The target is a YCII-related domain-containing protein: MQFLVIARDGDDHEALQRRLAAREAHLALVEQMAKAAQHLYAAALLNDAGNMIGSVMICEFPSRDELDAWLAQEPYVKGNVWKQIEVIPCQVGPAFLRAKEV

The starting binder is a 94-residue minibinder: SLDEELPFPLTDHARNLRLVMLSLIREFRRVGTKEGLKVADKYEKLLLSFKKKLSEEAPGDDEAQDEIADEYEDEFLDIWNKDAKPAGGNQLSY

The site combines a target helix bearing Leu16, Leu20 and Arg23, a loop around Gly50 to Met52, and a nonpolar patch formed by Leu27, Val30 and Ala42 to Ala44. The binder meets it with its first and third helices and its C-terminal tail. All structures and binding effects described here come from computation, not measurement. Each design is built on, and compared with, the best so far, called the template.

The first design makes the replacement V20A in the binder's first helix, where valine rests against target Leu20 and Ala21. It is predicted to outbind the starting binder and becomes the template. Alanine lies against target Gln17 and Leu20, and binder His13 and Asn16 reach target Glu14 and Arg18, although some packing elsewhere is lost. The smaller side chain probably lets the helix settle differently.

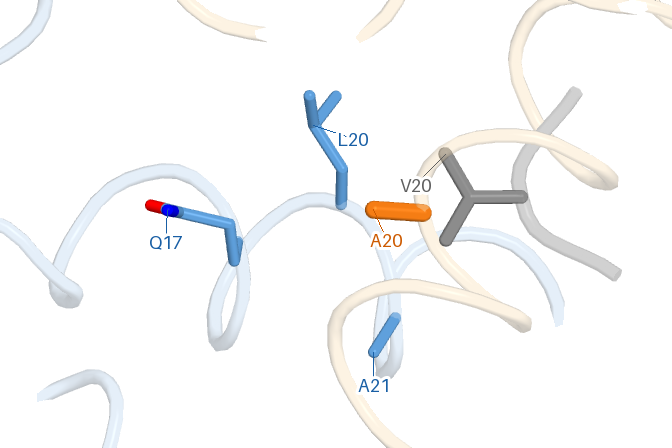
V20A beside target Gln17, Leu20 and Ala21, with the old side chain in gray, the new one in orange and target residues in blue. These views use one predicted model apiece and draw its polar contacts as dashes; only those that persist from model to model count as bonds in the text.

H13A/S23R/W80I alters a histidine hydrogen-bonded to target Glu14, a serine bonded to target Arg23, and a tryptophan covering target Leu16, Leu20 and Met52. The predicted advantage goes to the template, by a wide margin. No reliable bound arrangement emerges. Repulsion between arginines and loss of the large ring are both plausible causes.

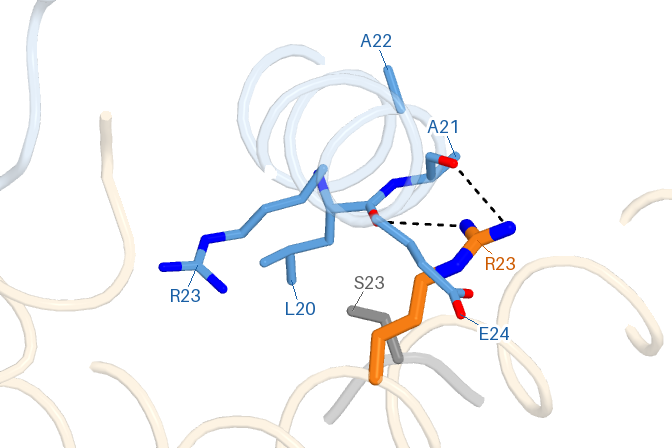
S23R with target residues Leu20 to Glu24.

L19W enlarges a first-helix residue that touches target Ala21. The modelled interface is about as stable as before, and the template stays. Tryptophan touches the same alanine, so its extra surface apparently finds little use.

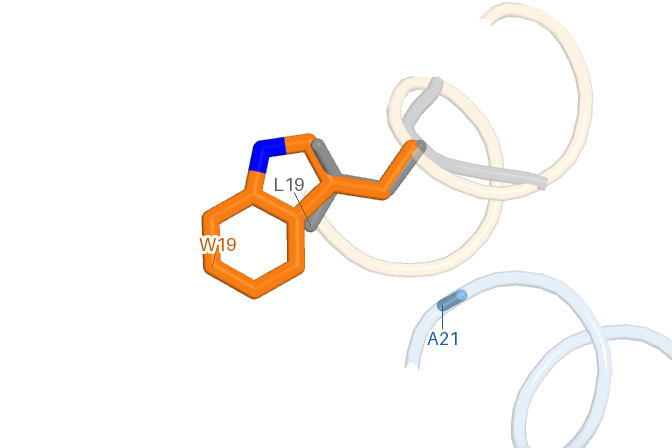
L19W beside target Ala21.

N16F puts an aromatic ring where asparagine lies against target Arg18 and Ala21. Predicted binding deteriorates. Phenylalanine keeps both neighbours, and the contacts do not explain the loss.

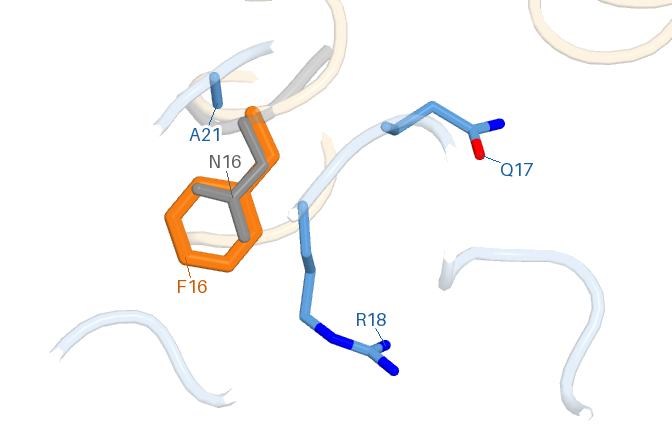
N16F with target Gln17, Arg18 and Ala21.

L92Y changes a tail residue whose backbone hydrogen-bonds to target Arg23. This binder is expected to match the template and is not carried forward. The bond persists, as suits an interaction that needs no particular side chain.

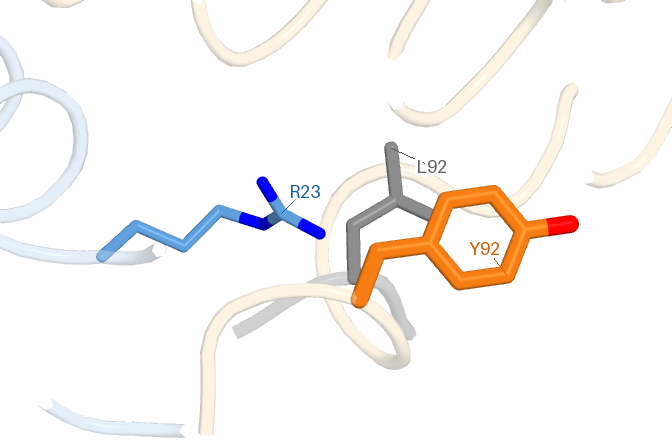
L92Y beside target Arg23.

E73N/K85Y/L92W joins that tail position to two in the third helix: Glu73 bonds to target Gln17 but sits near the like charge of target Glu14, and Lys85 bonds to target Asn51. The computed advantage goes to the variant, which becomes the template. Asn73 keeps the Gln17 bond and adds one to the backbone of target His13, Tyr85 bonds to the backbone of target Ala49 and Gly50, and Trp92 retains the main-chain bond. Relief of charge repulsion is a likely contributor, though it is not tested alone.

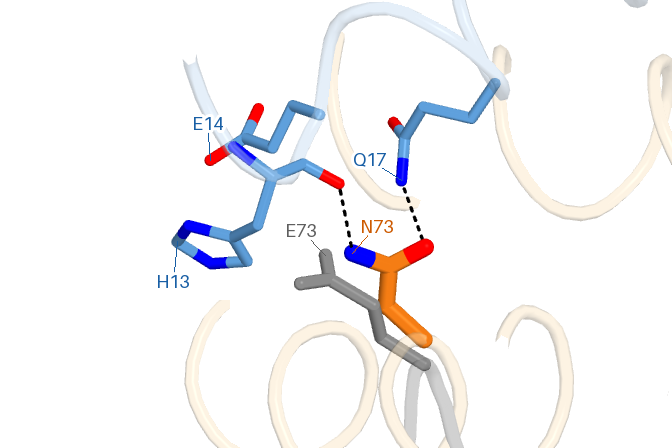
E73N with target His13, Glu14 and Gln17.

H13R/A20S/L77F/Y85N spans both contacting helices. In the template, His13 touches target Glu14 and Gln17, Ala20 target Gln17 and Leu20, Leu77 target His13 and Leu16, and Tyr85 the target loop. The resulting interface is predicted to be less stable. Arg13 forms a salt bridge with target Glu14, Ser20 keeps alanine's neighbours and Asn85 still bonds to the loop, but Phe77 shifts toward target Gln17 and binder Asn73 loses its bond to the target backbone. That shift, or a hydroxyl beside target Leu20, may outweigh the new ion pair.

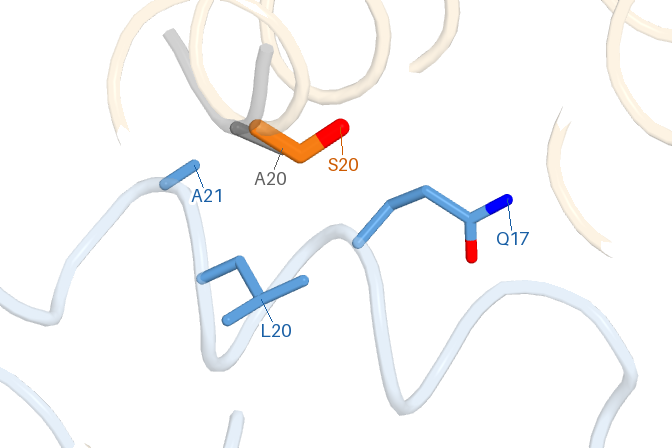
A20S with target Gln17, Leu20 and Ala21.

L24H replaces a first-helix leucine that leans on target Leu20. The upshot is weaker computed binding. Histidine holds the same contact, while binder Tyr85 loses its bond to target Ala49. A polar ring is probably a poorer partner for the target's leucine.

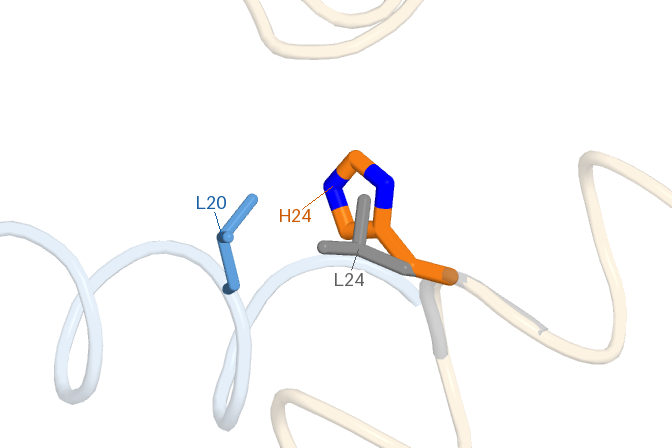
L24H beside target Leu20.

Y94Q changes the binder's terminal residue, whose ring lies on target Leu27, Val30, Ala42 and Ala43. This design is predicted to underperform the template. Of those partners glutamine keeps only Leu27, though its backbone bonds to target Tyr76, and other binder contacts with target Arg23 and Gly50 lapse. The patch seems to need a broad nonpolar face.

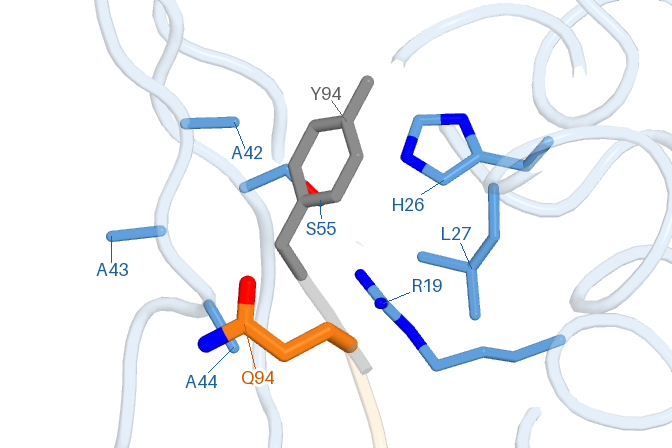
Y94Q with target His26, Leu27 and Ala42 to Ala44.

Y94F removes only the hydroxyl from the same ring. Predicted binding favors the template. Phenylalanine stays on target Val30, Ala42 and Ala43, trades target Leu27 for His39, and bonds through its backbone to target His26. Binder Ser23 and Asn90 lose their hydrogen bonds, suggesting that a small shift at the terminus spreads across the interface.

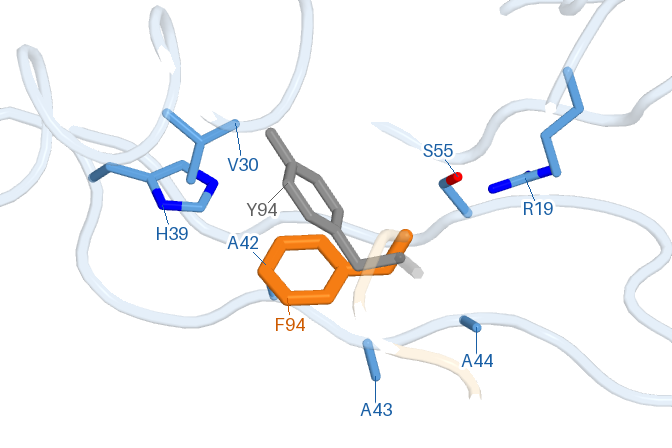
Y94F with target Val30, His39 and Ala42 to Ala44.

E27G/S55E/W92L/Y94F combines two tail replacements with changes at Glu27, which forms a salt bridge with target Arg23, and Ser55, a second-helix residue with no lasting target contact. The modelled interface is less stable. Neither Gly27 nor Glu55 engages the target, Leu92 keeps its backbone bond, and Phe94 moves to target Ala44 and Met52. The lost salt bridge and glycine's low helix propensity may add to the cost of Y94F.

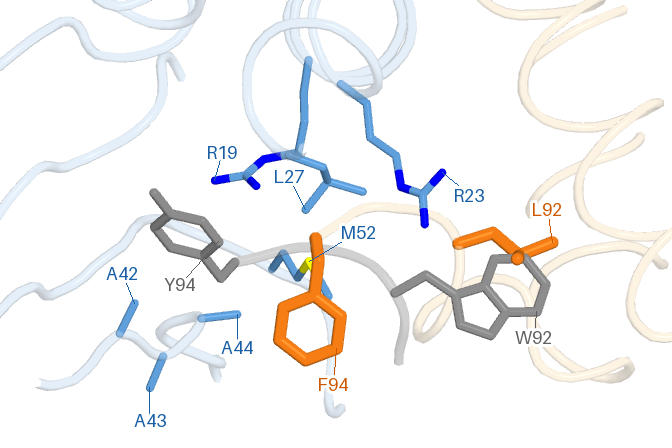
W92L/Y94F with target Arg23, Leu27, Ala42 to Ala44 and Met52.

L17R/L19R/L24F/N73H replaces three leucines, which touch target Gln17, Ala21 and Leu20 respectively, and the asparagine bonded to target His13 and Gln17. Predicted binding deteriorates sharply. The binder cannot be placed with confidence, so any cause is conjecture, but two new arginines would face a target helix already rich in arginine.

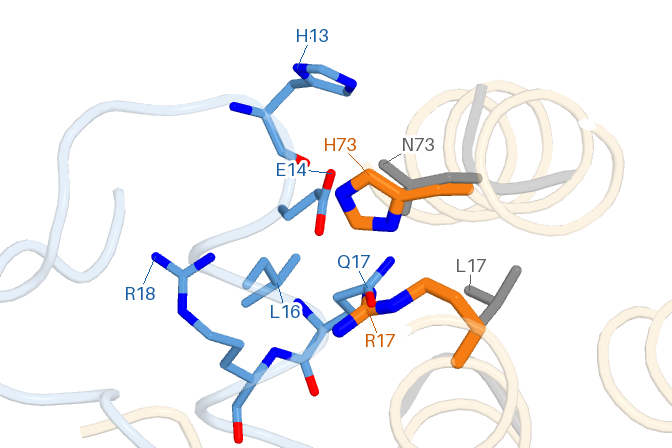
L17R/N73H overlaid on the template's pose, with target His13, Glu14 and Leu16 to Arg18.

W80Y/N90P/W92M/Y94F again changes tail positions 92 and 94, along with Trp80, which covers target Leu16, Leu20 and Met52, and Asn90, which bonds to the backbone of target Gly50. This binder is expected to fall short of the template. Tyr80 reaches only Leu16, Pro90 merely grazes the target loop, Met92 keeps the backbone bond, and Phe94 lies on target Ala42 to Ala44. Proline's inability to donate a hydrogen bond may be part of the cost.

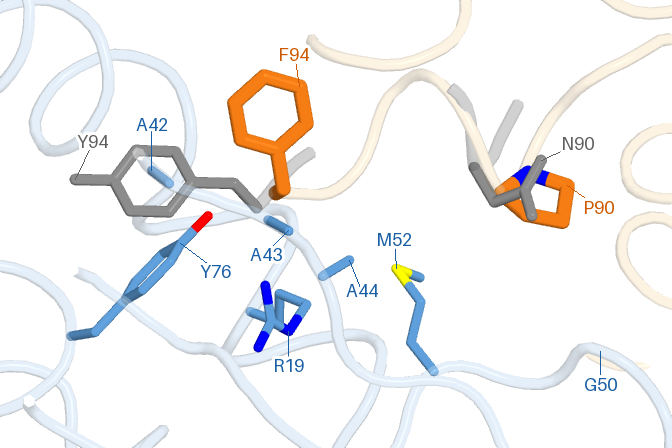
N90P/Y94F with target Ala42 to Ala44, Gly50, Met52 and Tyr76.

Y85T shortens the residue bonded to the backbone of target Ala49 and Gly50. The computed comparison is a tie, and the template stays. Threonine makes no persistent contact, which suggests that tyrosine's bonds add little net stability, perhaps because water serves the loop equally well.

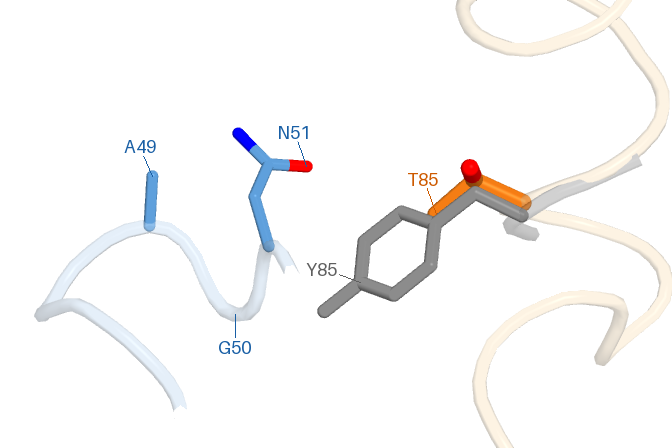
Y85T with target Ala49, Gly50 and Asn51.

R26H replaces a first-helix arginine that forms a salt bridge with target Glu24. The interface is predicted to be about as stable as before, so the template is kept. Histidine hydrogen-bonds to the same glutamate, apparently an adequate substitute for the ion pair.

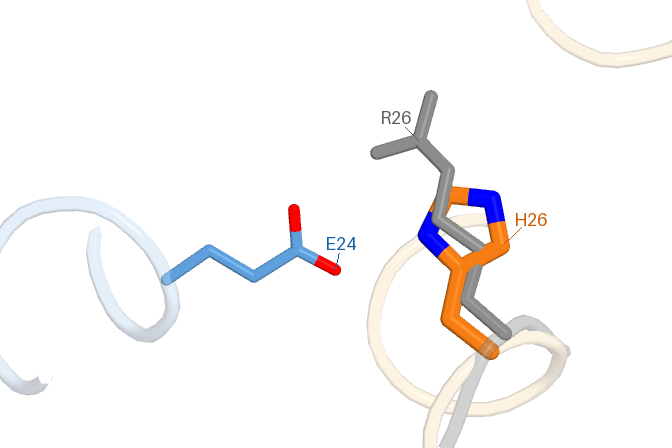
R26H beside target Glu24.

H13L/A20L/W80F changes the histidine at target Glu14 and Gln17, the alanine at target Gln17 and Leu20, and the tryptophan over target Leu16, Leu20 and Met52. The result is a steep fall in predicted binding. No dependable complex is obtained. Since alanine fares better than valine at binder position 20, crowding by leucine is a reasonable suspect, though the other replacements may share the blame.

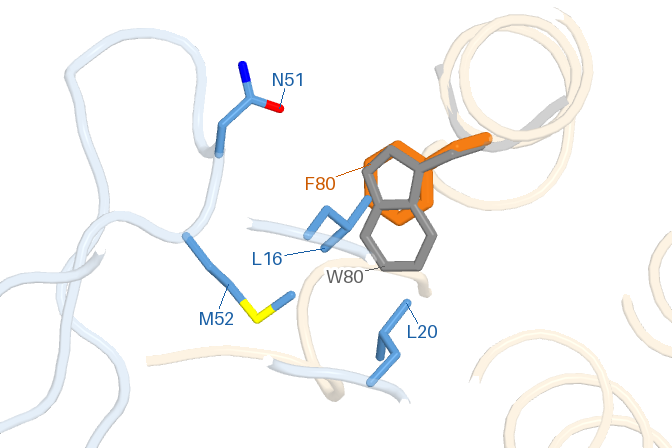
W80F overlaid on the template's pose, with target Leu16, Leu20, Asn51 and Met52.

S23D/W80Y/Y85K/Y94F alters the serine bonded to target Arg23, that same tryptophan, and the tyrosines on the target's loop and nonpolar patch. This design is predicted to outbind the template and takes its place. Asp23 forms a salt bridge with target Arg23, Tyr80 touches target Leu16, and the restored Lys85 bonds to target Ala49 and Asn51. Phe94 keeps all of tyrosine's packing and bonds through its backbone to target His26 and Ser55. Because Y94F scores poorly alone, the new salt bridge is an attractive explanation, but no design isolates it.

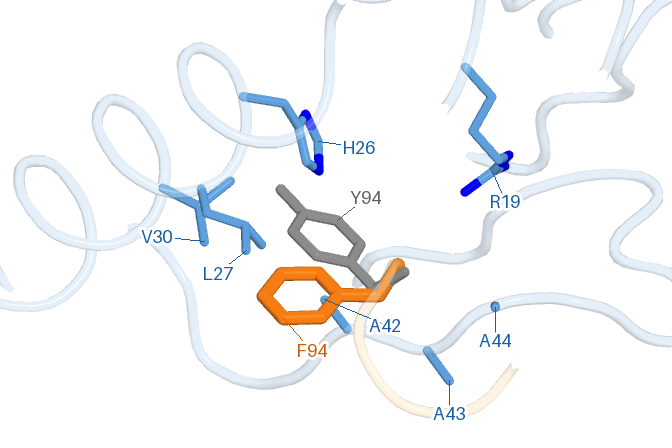
Y94F with target His26, Leu27, Val30 and Ala42 to Ala44.

Y80T removes the ring that rests on target Leu16. The predicted advantage lies with the template. Threonine scarcely reaches that leucine, and binder Lys85 and Asn90 lose their bonds to the target loop's backbone. A large ring here probably both covers the leucine and steadies the approach to the loop.

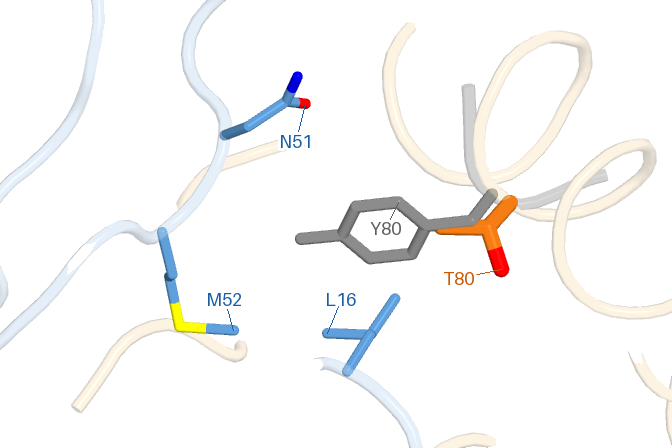
Y80T with target Leu16, Asn51 and Met52.

The best design overall carries V20A/S23D/E73N/W80Y/L92W/Y94F. Its interface is modelled with confidence, and it is predicted to bind far better than the starting binder.

Its sequence is: SLDEELPFPLTDHARNLRLAMLDLIREFRRVGTKEGLKVADKYEKLLLSFKKKLSEEAPGDDEAQDEIADEYNDEFLDIYNKDAKPAGGNQWSF

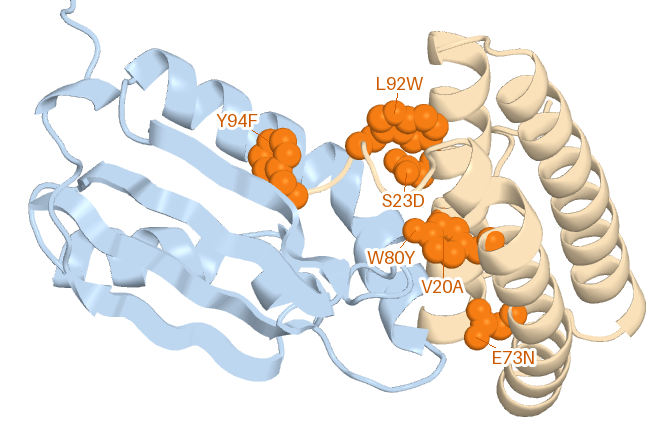
The whole final complex, with the target in pale blue, the binder in pale orange and side chains that differ from the start as orange spheres.

Against this target, the predictions favor a first helix with a small alanine at position 20 and a nonpolar leucine at 24, both facing target Leu20, and asparagine over phenylalanine at 16. Designs with combined replacements also point to acidic residues at binder positions 23 and 27 around target Arg23, a neutral hydrogen-bonding residue at 73 near target Glu14, and a donor at 90 for target Gly50. Aromatic rings are favored at binder position 80, over target Leu16, and at 94, on the nonpolar patch, where tyrosine beats phenylalanine in isolation although the best design carries the latter. Binder positions 19, 26, 85 and 92 tolerate the single replacements tried. The predictions argue against removing either ring or making position 24 polar and, less directly, against bulk at 20 or added positive charge facing the target's arginine-rich helix.